# Side chains at the interface between a minibinder and TfaE

Target, the prophage tail fiber assembly protein homolog TfaE from Enterobacterales: MSNYSTQIKNAELNERGLAINTGWITVYHVNPATREYLSASYEYVMQGVGLPADSYADEPQLPPVGQALRRSADGKAWEQVPDHRGQTVYSTETRLAQTVMQFGELSENMTFLAPATEFDQWDGTTWMTNLEAQQLAATKSLQQELAARRATANTRIAELNYAVDLAIATDEEQEQLTQWKIYLVTLNRIDLTAAPVVWPVAPSM

Starting minibinder, 71 residues: MSELEKRKIYWIYKTKGGRFRINEPNPNLNLPVEEQMELISKFDGDQLAVGPVEMTLKEAVALVEKLEAEQ

This is the structural model for those sequences.
């Protein structure tokens, strides 16, 4: 038998949180800003002394994976709350992605579901693609490319016609004029609603 | 097995009031022990006295009693 004693004398608290007797007590500390459980410590408290700020004597039940542990706002209980920190979420209003930085329930205007297109709209449960808007945008893009190709062709034709009108066009210039006219006629006959659109090869100069 | 006989990582802080506090890691923080120690000391301003060291709680209490007696 050792002549050295390491008996731990335990303190108990009254209903006001003050030590009834001097002794050791386990104290559970929280982050004062978020109330998230941080640490346990074993502290020697003197009779009549209370616990440190932002600390509690009741042992928390450790949460399962995917949850965080915090103290309730009224300070009376431990709560387990969802912990999605580090996960990507999307605004149901803007489709913009962001990373979850705080534990707790997601806001109602956030979802884990990624939108598939810029034309997706949130229906309260899932993303729904506005197919009419998507098709209109695609058609507008094709119309813009067609307009650009027509503008180039018309410019080349006008330039080549100037040489023909002055009776100084070379044989090569005449051939180029024919090819640009064929190209323009081909462009004018493209059905932009047919999929896929195949662009003719522009004549070289 | 008694909680007093389990070997765990502990560290000991000296509080501003001259008392000693025994801390253990919180596995739910998913932080290295050294980072947890810094986080906790940030809020309390305590000065590290011992550790982190693997020991029993009984041994940690005995060490605190020795440190307090030497003050």
């Amino acid at each position: 038998m050792s002549n050295y004693s390491t008996q731990i004398k335990n303190a108990e608290l009254n209903e006001r949180g003050l030590a009834i007797n001097t002794g050791w007590i386990t104290v559970y500390h929280v982050n004062p800003a978020t109330r998230e459980y941080l640490s346990a410590s074993y502290e020697y408290v003197m009779q009549g002394v209370g616990l440190p700020a932002d600390s509690y004597a009741d042992e928390p039940q450790l949460p399962p994976v995917g949850q965080a542990l915090r103290r309730s706002a009224d300070g009376k209980a431990w709560e387990q709350v969802p912990d999605h920190r580090g996960q990507t979420v999307y605004s149901t209003e803007t489709r913009l992605a962001q990373t979850v930085m705080q534990f707790g329930e997601l806001s109602e205007n956030m979802t884990f579901l990624a939108p598939a297109t810029e034309f997706d709209q949130w229906d309260g449960t899932t993303w729904m693609t506005n197919l009419e808007a998507q098709q209109l945008a695609a058609t507008k893009s094709l119309q813009q490319e067609l307009a650009a190709r027509r503008a180039t062709a018309n410019t080349r034709i006008a330039e080549l016609n100037y040489a023909v009108d002055l009776a100084i066009a070379t044989d090569e210039e005449q051939e180029q004029l024919t090819q640009w006219k064929i190209y323009l006629v081909t462009l004018n006959r493209i059905d932009l609603t047919a999929a896929p659109v195949v662009w003719p090869v522009a004549p070289s100069m | 097995m008694s909680e007093l006989e389990k070997r765990k990582i502990y560290w000991i802080y000296k509080t501003k009031g001259g008392r000693f506090r025994i801390n253990e890691p919180n596995p739910n923080l998913n932080l290295p022990v050294e980072e947890q120690m810094e986080l906790i000391s940030k809020f309390d301003g305590d000065q590290l006295a011992v550790g982190p060291v693997e020991m029993t709680l009984k041994e940690a209490v005995a060490l605190v009693e020795k440190l307090e007696a030497e003050q």

The site centers on a target strand running from L38 to Y44. The binder's second strand pairs with it through backbone hydrogen bonds, and the following loop reaches toward target Y37 and P63. The binder's first helix lies against target N31, P32, L38 and S39, while its second helix meets target I8, W24 and Y42.

All structures here are computed, and every effect comes from a prediction model's rating of the interface, not from a measurement. Each mutation is made in the binder, and each mutant is built on and compared with the best design so far.

## The second helix, loop and paired strand

Binder A62, in the second helix, has no steady contact with the target. What does A62G do?

It is computed to be unfavorable, and the mutant has no reliable placement on the target. Contacts do not explain this, though glycine's flexibility may loosen the helix.

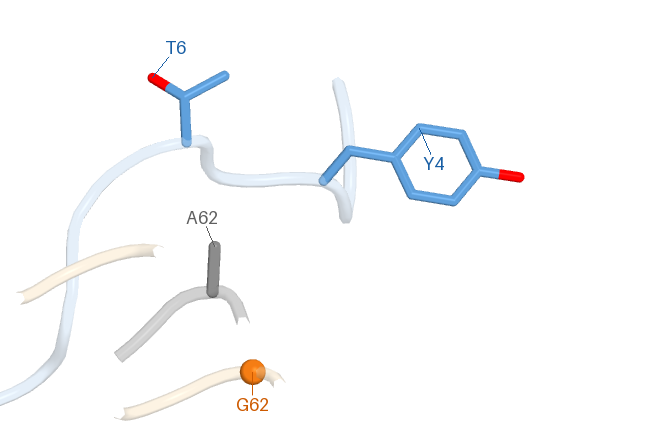
A62G near target Y4 and T6, with the old side chain gray, the new one orange and target residues blue. These views use one predicted model apiece and draw its polar contacts as dashes; some don't hold up in repeat predictions, and the text doesn't count them.

Binder N28, in the loop, rests against target P63. How does N28D fare?

It is inferior by the score, and the modelled complex becomes uncertain. Aspartate keeps nearly the same shape, so its negative charge or the loss of the amide's hydrogen bond donor may be responsible.

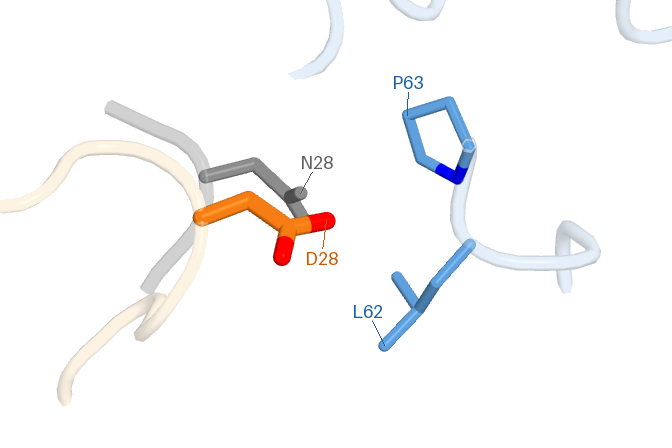
N28D beside target L62 and P63.

Binder E24, in the paired strand, shares a backbone hydrogen bond with target A40. What follows from E24H?

The mutation is predicted to be very harmful, leaving no dependable binding arrangement. Histidine could make the same backbone bond, so the cause may be its bulky ring or the missing charge.

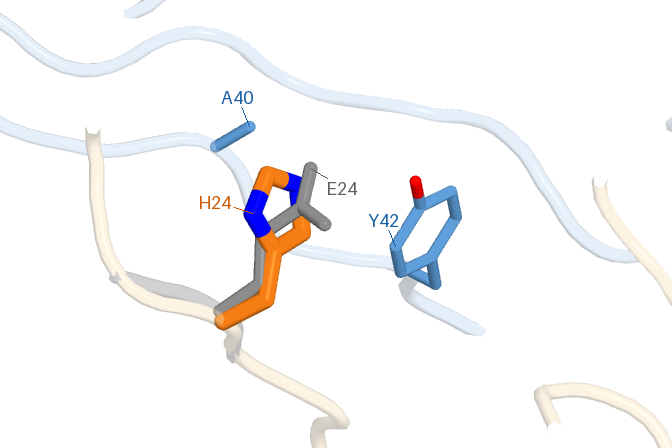
E24H laid onto the earlier design's pose, with target A40 and Y42.

Binder V64, in the second helix, lies against target W24. What is the effect of V64E?

It is computed to be strongly unfavorable, and the binder's position is left in doubt. A carboxylate is costly to remove from water and probably makes a poor cover for the tryptophan ring.

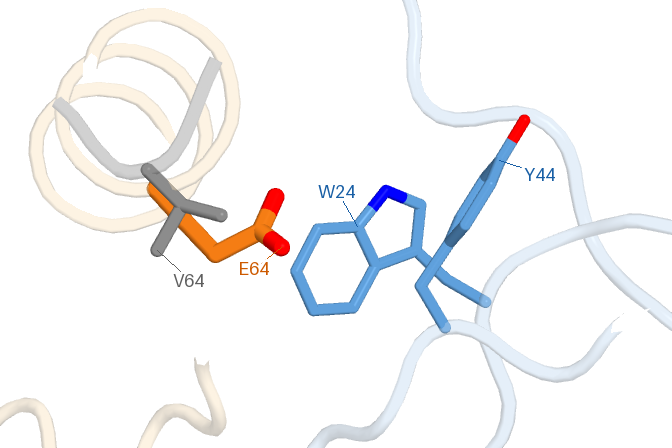
V64E superimposed on the earlier design's pose, with target W24 and Y44.

Binder R21, in the paired strand, contacts target S41 and forms a salt bridge with target E43. How does R21V compare?

It is far inferior by the score, with no convincing complex. Although valine suits strands, it has neither arginine's reach nor its charge, and losing the salt bridge is the likely cost.

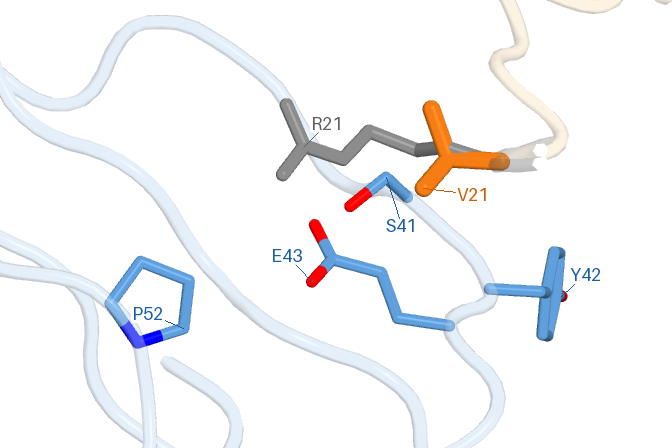
R21V with target S41, Y42, E43 and P52.

The binder's loop still has N28 against target P63. What happens with N28S?

This mutant is far superior by the score and becomes the best design so far. S28 keeps the contact with target P63, and binder P27 now meets target L62. A smaller, neutral side chain may let the loop settle against both.

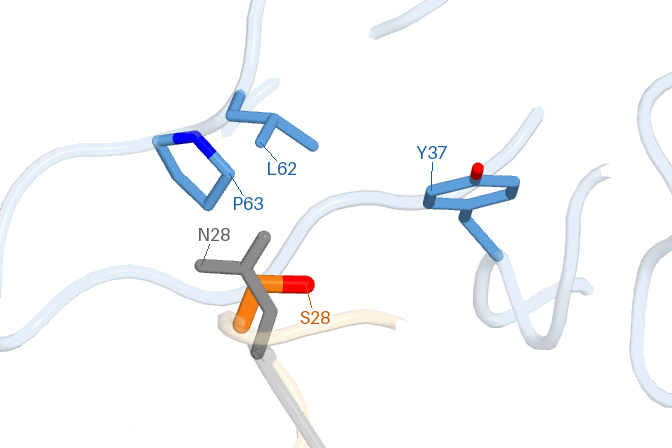
N28S with target Y37, L62 and P63.

## Around target L38 and W24

Binder L29 extends from the loop to touch target L38. What does L29A do?

It is predicted to be very harmful, and the binder can no longer be placed reliably. Alanine is probably too short to maintain the hydrophobic contact that the two leucines share.

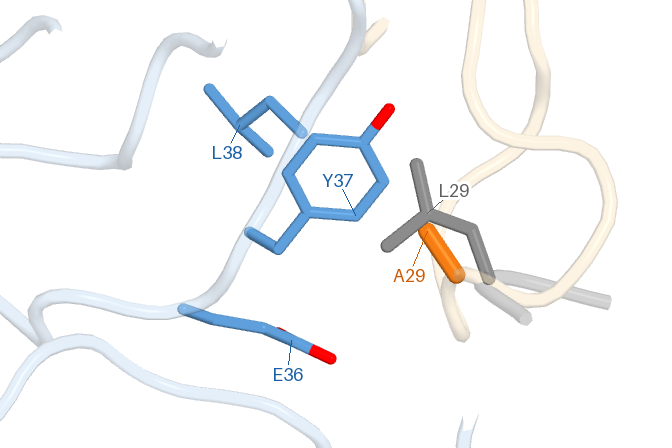
L29A with target E36, Y37 and L38.

Binder N26, also in the loop, lies against target Y37 and L38 and hydrogen bonds to their backbone. How does N26P fare?

It is computed to be strongly unfavorable, with no well-defined complex. Proline lacks both a side-chain amide and a backbone NH, so it likely forfeits those bonds.

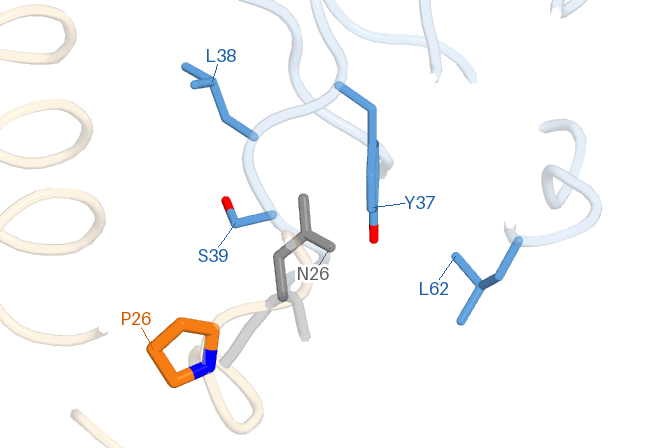
N26P with target Y37, L38, S39 and L62.

Binder V64 touches target W24. What is the result of V64I?

The mutant is far inferior by the score, and its docking is uncertain. Isoleucine is hydrophobic, but like glutamate it is longer than valine, which suggests that room beside the tryptophan is limited.

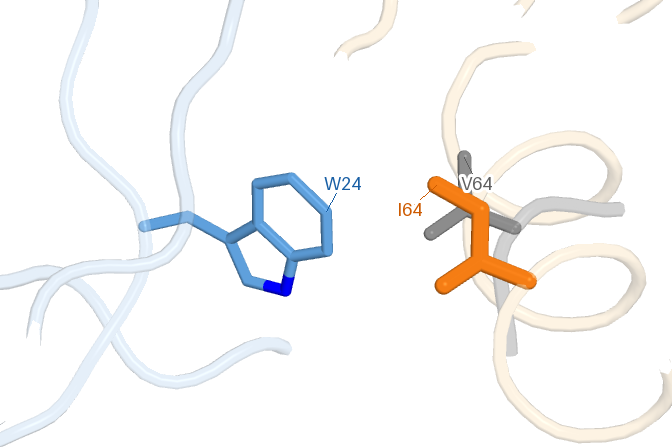
V64I beside target W24.

Next along that helix, binder E65 only grazes target Y4, S5 and W24. How does E65S compare?

It is predicted to be harmful. Serine makes no steady contact with the target. Such faint contacts explain little, and serine's weaker preference for helices may contribute.

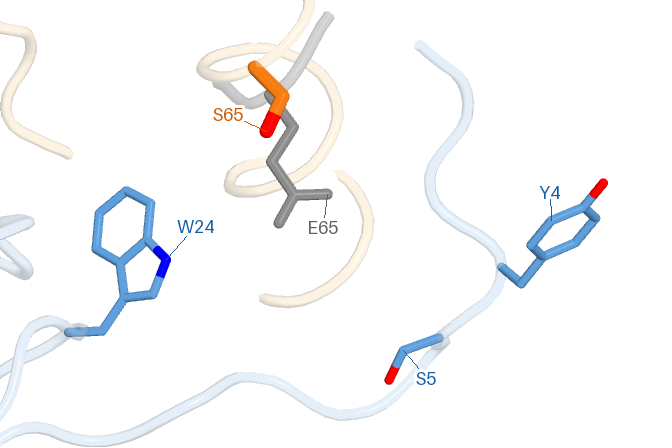
E65S with target Y4, S5 and W24.

Binder F43, in the first helix, rests on target N31, P32 and L38. What follows from F43V?

It is computed to be favorable and is carried forward with N28S. V43 touches target L38, and binder I40 gains a contact with that leucine while binder N26 stops packing against it. Removing the large ring may let the helix fit more comfortably while keeping a nonpolar surface.

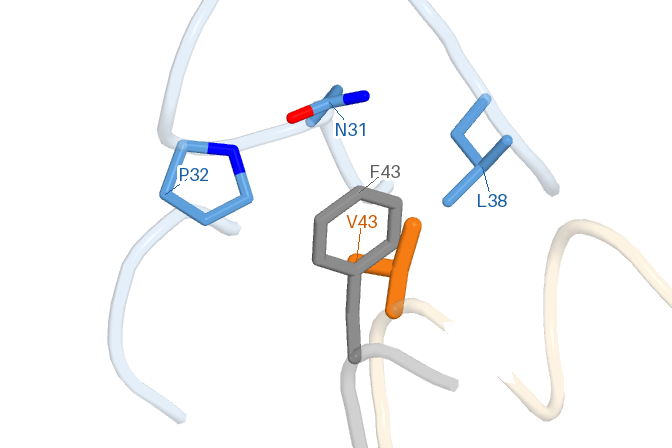
F43V with target N31, P32 and L38.

## Along the target backbone from Y37 to Y42

Binder N26 now leans on target Y37 and still bonds to the backbone of target Y37 and L38. What does N26I do?

It is predicted to be very harmful, and no trustworthy arrangement emerges. Isoleucine's nonpolar side chain probably leaves target backbone groups without a hydrogen bond partner.

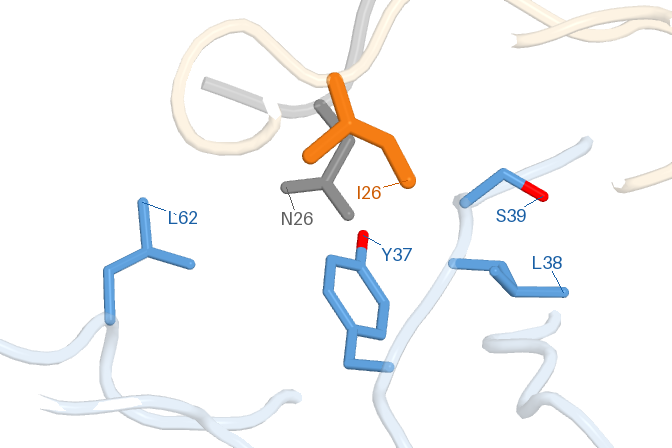
N26I with target Y37, L38, S39 and L62.

N26M puts a flexible, unbranched side chain in place of the same backbone-bonding asparagine. How does it fare?

It is far inferior by the score, again without a reliable complex. Proline, isoleucine and methionine differ in shape but all lack the amide, pointing to hydrogen bonding as the likely requirement.

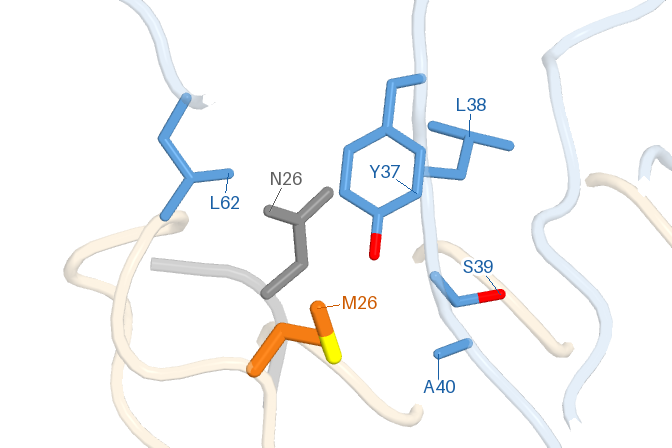
N26M with target Y37, L38, S39, A40 and L62.

Binder I22, in the paired strand, contacts target W24 and Y42 and shares a backbone hydrogen bond with the latter. What is the effect of I22Y?

It is computed to be strongly unfavorable, and the binding geometry is unresolved. Another aromatic ring may crowd the two target rings and push the strands apart.

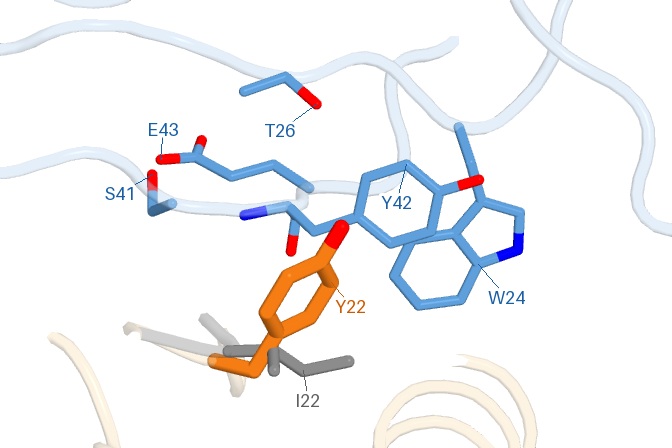
I22Y laid onto the earlier design's pose, with target W24, T26, S41, Y42 and E43.

Its neighbor, binder N23, makes only glancing contact with target S39, A40 and S41. What happens with N23V?

It is predicted to be helpful and joins the best design so far. Valine itself hardly touches the target, but the contact of binder R19 with target Y44 and the backbone bond of binder E24 with target A40, both seen at the start, return. Binder N26 now bonds to the backbone of target L38 through its own backbone. Meanwhile, binder I22 loses contact with target W24, and binder I40 with target L38. Valine's preference for strands may steady the pairing.

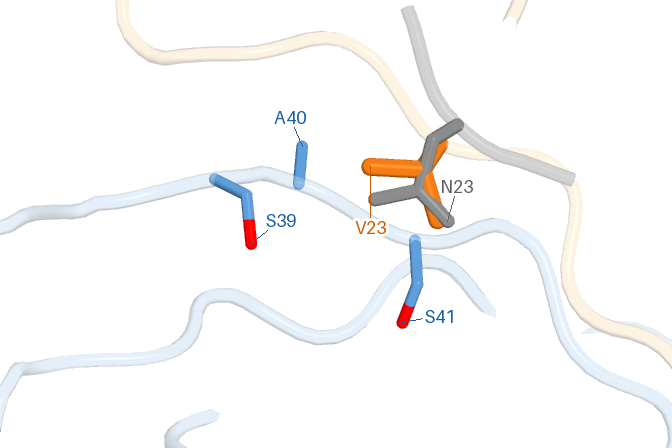
N23V with target S39, A40 and S41.

Binder V23 only brushes target S39, A40 and S41. How does V23Q compare?

It is far inferior by the score, so valine stays. Glutamine adds a hydrogen bond to target S39, and binder I22 regains target W24, but the bond from binder N26 to target L38 reverts to its earlier form. With valine ahead of both asparagine and glutamine, strand shape seems to matter more here than an extra polar contact.

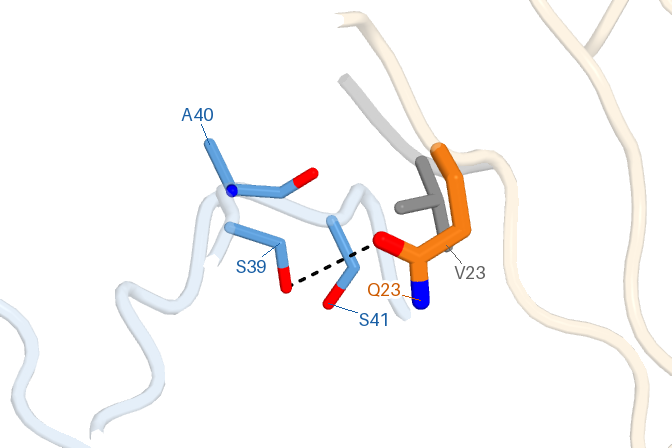
V23Q with target S39, A40 and S41.

Binder D44, in the first helix, lightly touches target H29 and S39. What does D44I do?

It is computed to be strongly unfavorable, with no dependable placement of the binder. The sparse contacts do not account for so large an effect, though aspartate may suit these polar neighbors better.

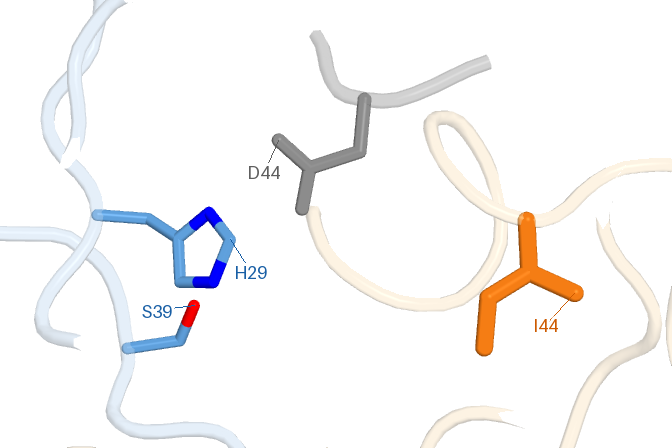
D44I superimposed on the earlier design's pose, with target H29 and S39.

## The whole interface

The best design overall carries N23V/N28S/F43V. It is far superior to the start by the score, and its interface is predicted with confidence.

Its sequence is: MSELEKRKIYWIYKTKGGRFRIVEPNPSLNLPVEEQMELISKVDGDQLAVGPVEMTLKEAVALVEKLEAEQ

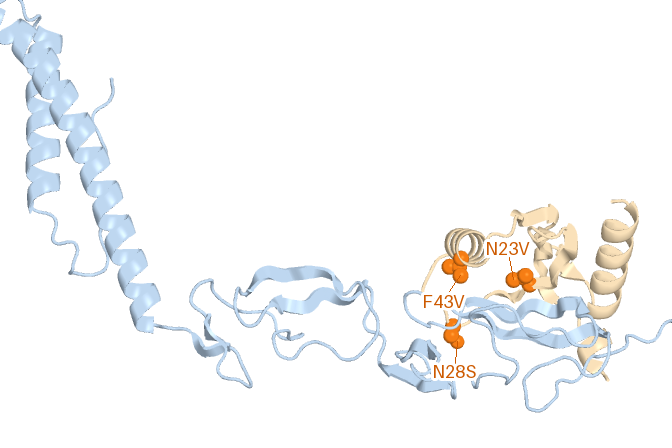
The final complex, with the target pale blue, the binder pale orange and the side chains of N23V/N28S/F43V as orange spheres.

The predictions favor a binder strand that pairs with target A40 and Y42. It carries R21 for the salt bridge to target E43, I22 against target Y42, a strand-forming valine at 23, and glutamate in preference to histidine at 24.

In the binder's loop, they favor N26 for hydrogen bonding to the target backbone, a small neutral serine at 28 beside target P63, and L29 against target L38. In its helices, compact valines are preferred at 43, which touches target N31, P32 and L38 in the final model, and at 64, against target W24. Binder D44, A62 and E65 are worth keeping despite having little direct contact.

The predictions argue against nonpolar replacements at binder positions 21, 26 and 44, negative charge at 28 or 64, added bulk at 22 or 64, amide side chains at 23, and trimming L29 to alanine.